A tryptophan on one strand of the target, the probable septum site-determining protein MinC from Chloroflexota, lay where side chains from all three helices of a 93-residue minibinder converged.

The target sequence was: MKPSEDGINIKGSREGLLITLGPGAWHNALGALETRLTATPEFFKGARVALLVGTRKLVEADVRAARDLLAHHDVVLWGISGDDEETRHVAAVLGLDAQLLPRDRAELRPRPVEPPIEPPTPIETAHTTGPLEPSAVDDPEAGLIARRTLRSGQQLRHPGSITIIGDVNPGAEIVAGGDIVVWGKLRGTVHAGAMGNETAVVCALDLAPTQLRIAQFIARSPEGRRRKPAPEVARVRAGKIVAESWEMK

The starting binder was: SEEEKRAFLREMREVVLENFPDASEDFIAEFMHFVNFFYEQLGRSGEERQRRMVAFMVRFSRALLESGGESPAAIFERLGPDEDLLAAYRRSR

In silico complex, binder last:
């Protein structure tokens, strides 16, 4: 059953995942969402999610149902937004952000190396959630480029591939449906191919992750010591994750 | 701004020199040309084109780190940039 047939669109952002629900009755939309959560639990577990609910008029029970569903899958609902003012009011009463719209662009914009103290201008590589045409919604090769260092407690999730220009410190987490490429030191936790893509890779200029997963495969830190920093690529070969060094030829 | 671009280019040059110790001067020059090229192209592109370019840049970044020193220009061409991007690249040479 193809994801695009349920009308759900998933977009990465600085705040986590933005999930646009397909048209139709609320109970059907939640059922489709639950199917997605169950099909790829490793992609969603631990995520922060905002729901874009369209023109629906939701009452408090509806919003609680969505929050409870997500919580059952270890997903934190932080926002609900849509076109109906009463729906946004109900979300706000329940402590959810009702004003966060995915329209704020996270432009890919070069920045000074440090410090990310202030310009929280997110690099936006995710799809806009509002389709302009009735055609197919998403480019499956969409990706995210983020120019920043991820610090402990920060996480980044995207259904496509993620490139970081910066470091990924211990305690930071990256989860990608596609590849993960780090132009810097990768010391955190990463999961490439989180929706089951075994051909995904993890690349870094210094590959020293706390934990590395590709699809269903997992490796602990692949190397305790490195004689000389060199780029490495981790991939699945013969049912296990192996790391290969970049060398000039 | 030009100042922001220069700072970014300097950062990327330092990253490459520190982490690709065996890279030739030609490799570094080509790499820096592409960093500048992509920076300029993103600044000139609308949202849809930026999205496609970012997807291509992610593939390009992967290929650079996988290739064992294949020239950046060769990587760019074999990845199959779209017609607009290829035309822009040819003008930048």
């Amino acid at each position: 059953m193809k994801p695009s047939e349920d009308g759900i669109n998933i977009k990465g952002s600085r705040e986590g995942l933005l999930i646009t629900l397909g048209p139709g009755a609320w109970h059907n939309a939640l059922g489709a969402l639950e199917t997605r959560l169950t099909a790829t639990p490793e992609f969603f577990k631990g995520a922060r999610v905002a729901l874009l609910v369209g023109t629906r008029k939701l009452v408090e029970a509806d919003v609680r149902a969505a929050r409870d569903l997500l919580a059952h899958h270890d997903v934190v609902l932080w926002g609900i937004s849509g076109d109906d003012e009463e729906t946004r009011h109900v979300a706000a009463v329940l402590g959810l952000d009702a004003q966060l719209l995915p329209r704020d662009r996270a432009e890919l914009r070069p920045r000074p190396v440090e410090p990310p103290i202030e310009p929280p201008t997110p690099i936006e590589t995710a799809h806009t959630t509002g389709p302009l045409e009735p055609s197919a919604v998403d480019d499956p090769e969409a990706g995210l480029i983020a120019r920043r260092t991820l610090r402990s407690g920060q996480q980044l999730r995207h259904p496509g591939s993620i490139t970081i220009i910066g470091d990924v410190n211990p305690g930071a987490e990256i989860v990608a449906g596609g590849d993960i490429v780090v132009w810097g030191k990768l010391r955190g936790t990463v999961h490439a191919g989180a929706m089951g893509n075994e051909t995904a890779v993890v690349c870094a200029l210094d590959l020293a992750p706390t934990q590395l997963r590709i699809a269903q495969f997992i490796a602990r830190s692949p190397e305790g010591r490195r004689r000389k920093p060199a780029p490495e690529v981790a991939r699945v070969r013969a049912g296990k994750i192996v790391a290969e060094s970049w060398e000039m030829k | 701004s030009e100042e922001e671009k220069r700072a970014f280019l300097r950062e990327m040059r330092e990253v490459v020199l520190e982490n690709f110790p065996d890279a030739s001067e030609d490799f570094i020059a080509e790499f820096m040309h592409f960093v500048n090229f992509f920076y300029e192209q993103l600044g000139r592109s609308g949202e849809e084109r930026q999205r496609r370019m970012v997807a291509f840049m992610v593939r390009f970044s992967r290929a650079l780190l996988e290739s064992g020193g294949e020239s950046p220009a060769a990587i760019f061409e074999r990845l199959g940039p779209d017609e607009d991007l290829l035309a822009a690249y040819r003008r930048s040479r």

That tryptophan, W183, had the target's I145, R147 and I165 on one flank and L205, P231 and W246 on the other. All structures and outcomes described here were computed, and none was confirmed by experiment.

The first candidate changed S to Q at position 61 in helix 3, where serine lay against the target's W183 and hydrogen-bonded to it. Predicted recognition of the target was poorer. No reliable pose emerged, and the longer glutamine may not have fitted so close to the ring.

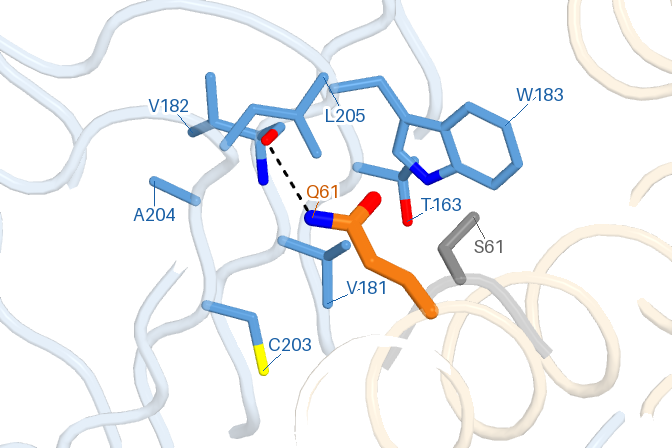
S to Q at position 61 near the target's V181 and W183, with the old side chain gray, the new one orange and target residues blue. Dashes in these pictures mark polar contacts in a single prediction; the text follows the consensus of the predictions, so the two can differ.

Also in helix 3, V54 rested on the target's G143 and I145 and was changed to K. Predicted affinity turned out far lower. The binder could not be placed with confidence, plausibly because a charged group suited this nonpolar patch poorly.

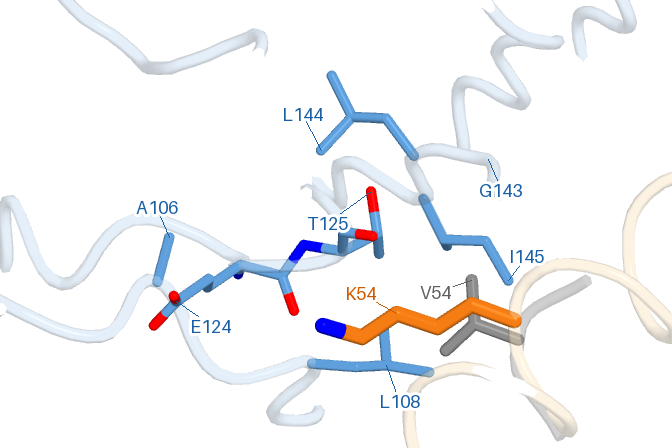
V to K at position 54, laid onto the earlier pose, near the target's G143, L144 and I145.

The next mutation was G to W at position 68, a loop residue that grazed the target from W246 to K249. It was likely a large setback. The model found no dependable pose, suggesting that the loop needed glycine's small size or backbone flexibility.

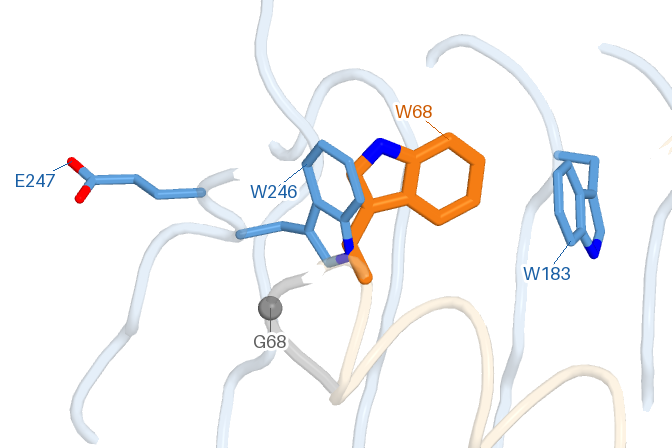
G to W at position 68, laid onto the earlier pose, with the target's W183, W246 and E247.

E to I at position 47 replaced a helix 3 residue that had no lasting contact with the target. The candidate was modelled as a compromised binder. Its pose was uncertain, and the contacts offered no explanation.

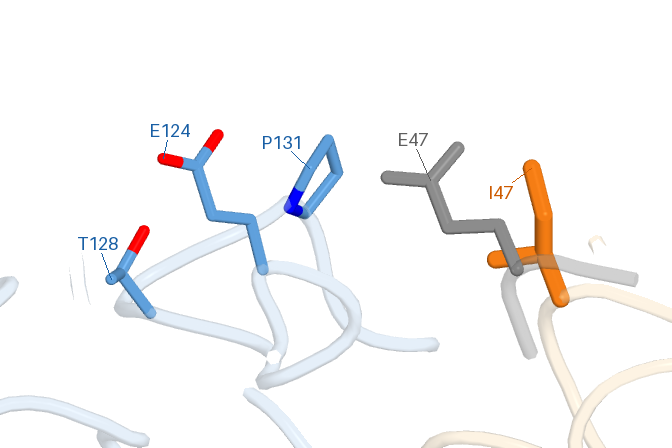
E to I at position 47, with the target's E124, T128 and P131.

V to T at position 58 altered a helix 3 residue that brushed the target's L144, I145, S161 and T163. It probably left the binder holding the target more tightly, by prediction, and became the running best. The pose shifted, with T58 lightly touching only S161 and T163. Threonine keeps valine's shape but adds a hydroxyl, which may have suited these polar neighbors.

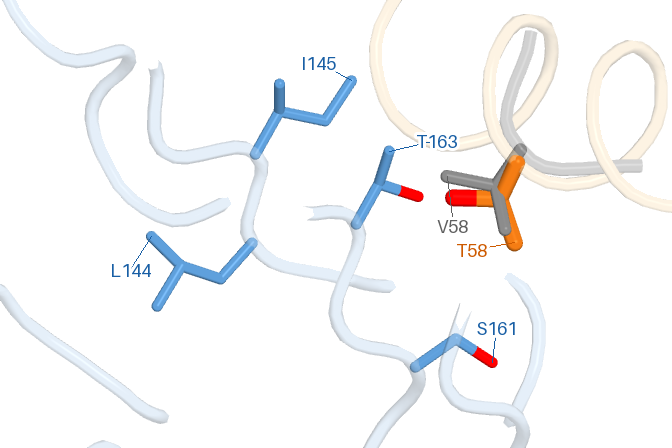
V to T at position 58, with the target's L144, I145, S161 and T163.

The next candidate combined V to K at position 15 with Q to E at position 50. In helix 1, V15 had lain against the target's L205, while Q50 in helix 3 had no steady partner. This variant was predicted to bind far more tightly, and both mutations were carried forward. In a shifted pose, K15 lay along W183 and L205 and hydrogen-bonded to the W183 backbone, whereas E50 still had no steady contact. Lysine's hydrocarbon stem and polar tip offered a plausible explanation, but neither mutation was tested alone.

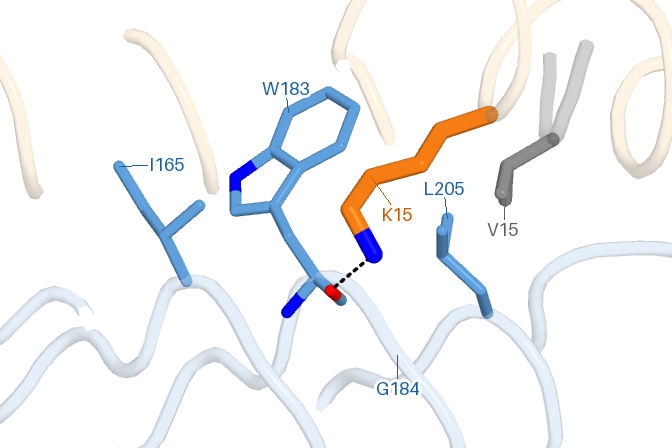
V to K at position 15, with the target's I165, W183, G184 and L205.

G to I at position 69 changed a loop residue that skimmed the target's W246, E247 and M248. Predicted recognition was much poorer. The binder moved, I69 merely grazed K249, and the binder's K15 left W183 while its E11 lost a salt bridge to R147. New salt bridges to the target's D167 and K185 apparently did not compensate for disturbing the loop.

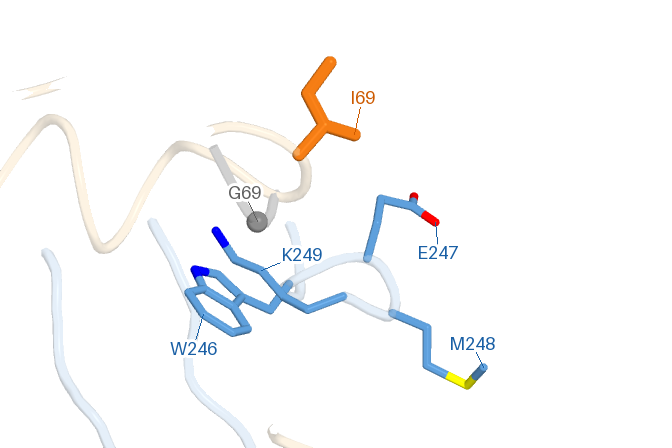
G to I at position 69, with the target's W246 through K249.

Y to R at position 39 was paired with L to Y at position 64. Y39 in helix 2 had no persistent target contact, whereas L64 in helix 3 leaned on W183 and hydrogen-bonded to W246 through the backbone. Computed affinity fell sharply, and no trustworthy pose remained. Tyrosine may have crowded W183, although the arginine could also have been responsible.

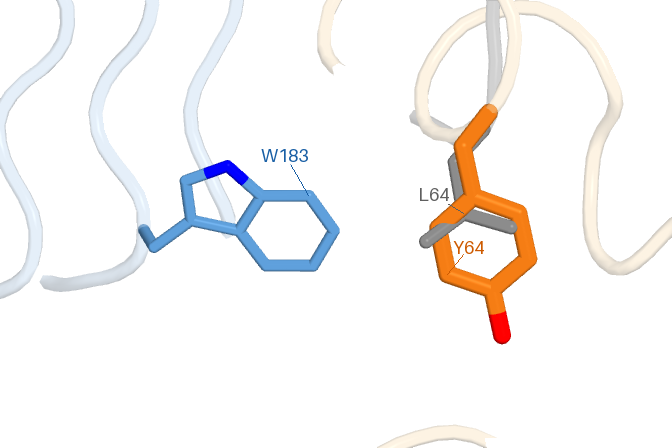
L to Y at position 64, with the target's W183.

M to F at position 12 replaced a helix 1 side chain resting on the target's W183. The prediction marked it as a major setback. F12 reached both I165 and W183, but the pose shifted, separating the binder's K15 from W183 and its E11 from R147. The rigid ring probably could not settle where flexible methionine had.

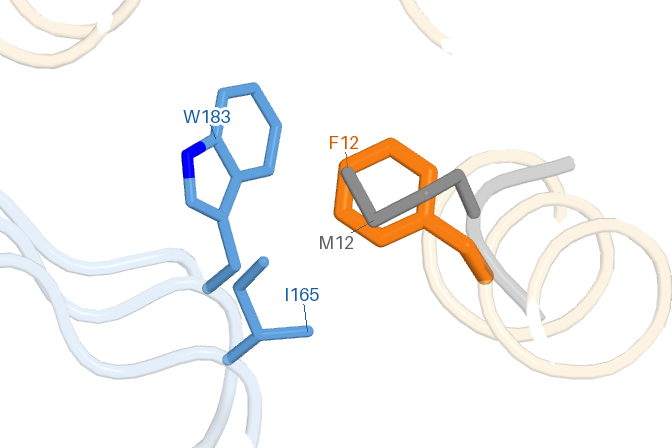
M to F at position 12, with the target's I165 and W183.

R to L at position 51 removed a helix 3 positive charge that sat near the target's K11. The candidate behaved, in the model, as the equal of the running best and was not kept. L51 only grazed V137, so any repulsion it relieved seemed to matter little.

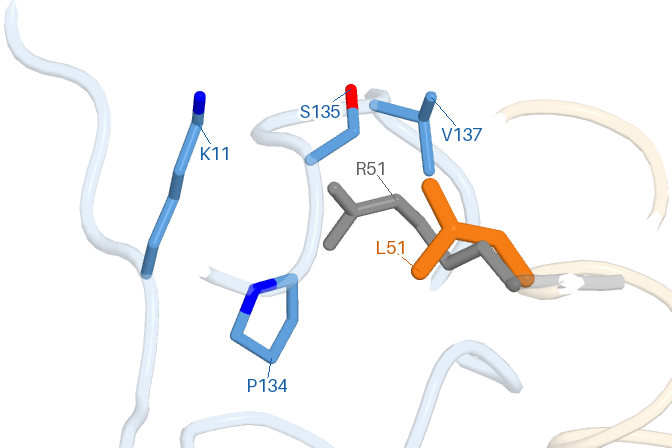
R to L at position 51, with the target's K11 and V137.

L to F at position 65 changed a helix 3 residue nestled against the target's W183, C203 and P231. Tighter binding was predicted, and this candidate became the running best. F65 kept those partners and added V181, A204, L205 and V233, while the binder's R62 gained a hydrogen bond to the T199 backbone. The ring probably filled a hydrophobic pocket more completely than leucine had.

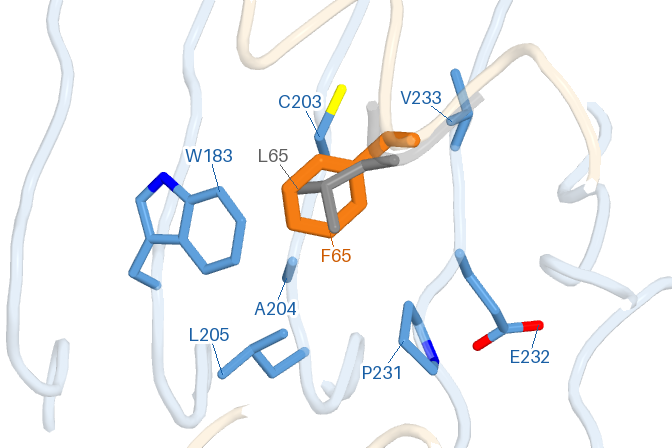
L to F at position 65, with the target's W183, C203, L205, P231 and V233.

A to V at position 7 came with G to M at position 68. A7 in helix 1 had brushed the target's R147, and G68 by now shared a backbone hydrogen bond with K249. This variant was expected to bind less tightly than the running best. V7 had no steady contact, M68 only skimmed S245 and E247, and the binder's K15 left W183. Loss of the backbone bond was a likely cause, consistent with the earlier tryptophan at position 68, though V7 could not be excluded.

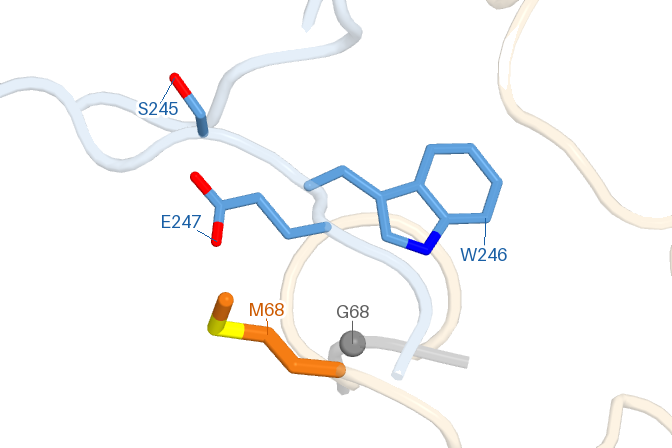
G to M at position 68, with the target's S245, W246 and E247.

F to Q at position 27 replaced a helix 2 ring that lay against the target's W246. Modelled recognition was far poorer. Q27 instead met K249 and hydrogen-bonded to its backbone, and in the shifted pose the binder's E11 and K15 lost R147 and W183, respectively. The aromatic contact had probably helped hold the binder in register.

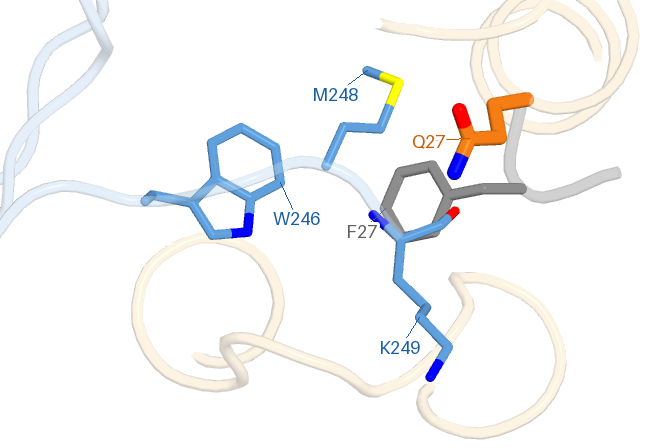
F to Q at position 27, with the target's W246, M248 and K249.

Another candidate joined N to F at position 19 with F to W at position 65. N19 in helix 1 had touched the target's L205, and F65 had occupied the pocket beside W183. Predicted affinity turned out much lower. F19 added P229, while W65 traded P231 for W246 and hydrogen-bonded to the E232 backbone, and the binder's E66 slipped off V233. Either ring may have been too large, and their effects could not be separated.

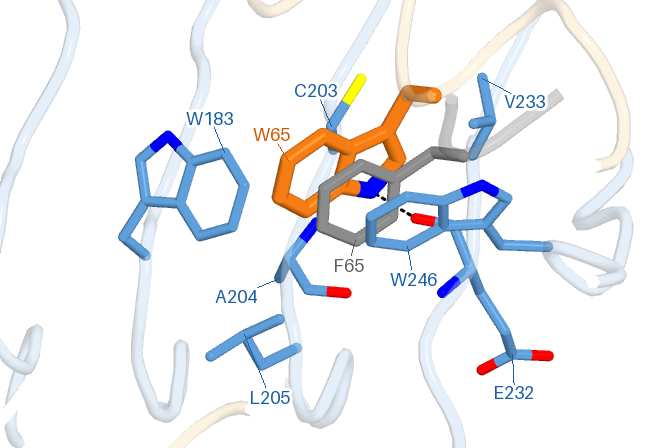
F to W at position 65, with the target's W183, C203, E232, V233 and W246.

N to M at position 19 then changed the residue beside the target's L205 on its own. It was likely a setback. M19 spread over W183, L205 and P231, but the binder's F20 lost L205 and P231, and its F65 lost V233. The longer side chain seemed to take its contacts at its neighbors' expense.

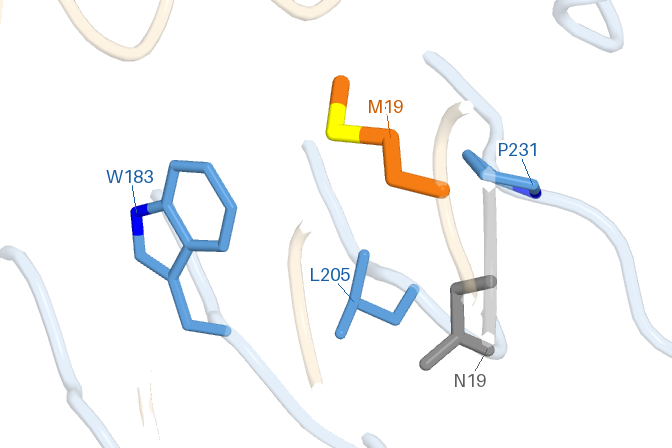
N to M at position 19, with the old binder laid onto the new pose, near the target's W183, L205 and P231.

E to Y at position 11 replaced the helix 1 residue that formed a salt bridge with the target's R147. The candidate was computed to be about equivalent to the running best, which stayed in place. The pose shifted, and Y11 lay on I165 and hydrogen-bonded to the backbones of G166 and W183, while the binder's K15 let go of W183. The gains and losses apparently balanced.

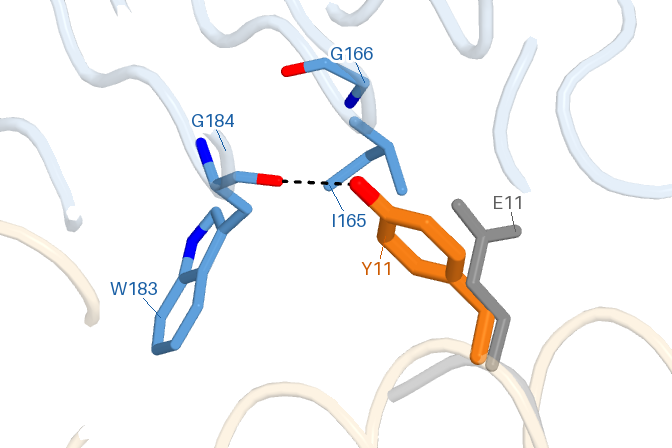
E to Y at position 11, with the old binder laid onto the new pose, near the target's I165, G166 and W183.

F to Y at position 20 added a hydroxyl to a loop residue seated among the target's W183, L205, P231 and W246. By prediction, it left the binder holding the target less tightly. Y20 kept only P231 and W246, and the binder's K15 exchanged W183 and L205 for a salt bridge with D167. The hydroxyl was probably ill suited to this nonpolar space.

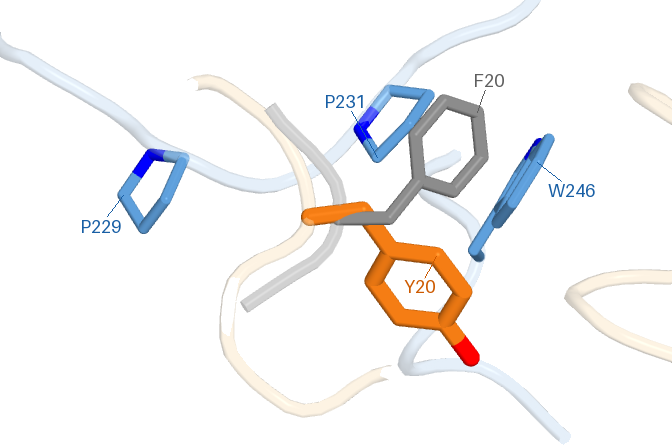
F to Y at position 20, with the old binder laid onto the new pose, near the target's P229, P231 and W246.

The best design overall carried V to K at position 15, Q to E at position 50, V to T at position 58 and L to F at position 65. It had a confidently modelled interface and was predicted to bind far better than the start.

Its sequence was: SEEEKRAFLREMREKVLENFPDASEDFIAEFMHFVNFFYEQLGRSGEERERRMVAFMTRFSRALFESGGESPAAIFERLGPDEDLLAAYRRSR

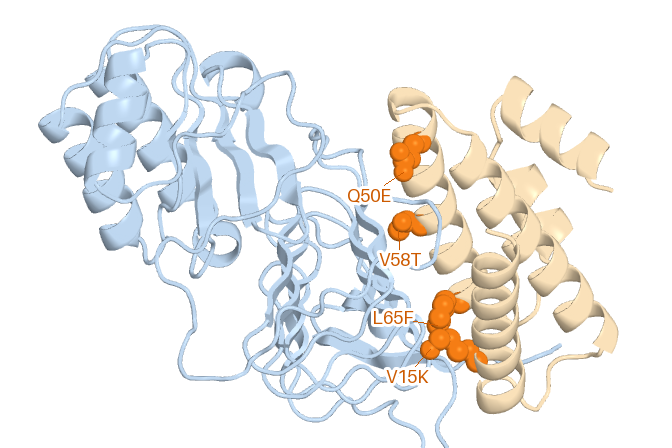
The final complex, with the target pale blue, the binder pale orange and side chains differing from the start as orange spheres.

The predictions favored a close, mostly nonpolar fit around the target's W183, supplied by the binder's flexible M12, small S61, aliphatic L64 and phenylalanines at positions 20, 31 and 65. Binder F27 covered W246, F8 lay on R147 and I165, and the nonpolar V54 and M57 covered I145.

Polar groups were favored where they had partners. In the final model, binder T58 hydrogen-bonded to T163 and K15 to the W183 backbone, while E11, R62 and E66 paired with the target's R147, D179 and R235, although tyrosine served about as well at position 11. The predictions argued for keeping glycine at binder positions 68 and 69, and against extra bulk at 12, 19 and 61, a positive charge at 54, and added polarity at 20 and 27. New contacts tended not to help when they displaced those already surrounding W183.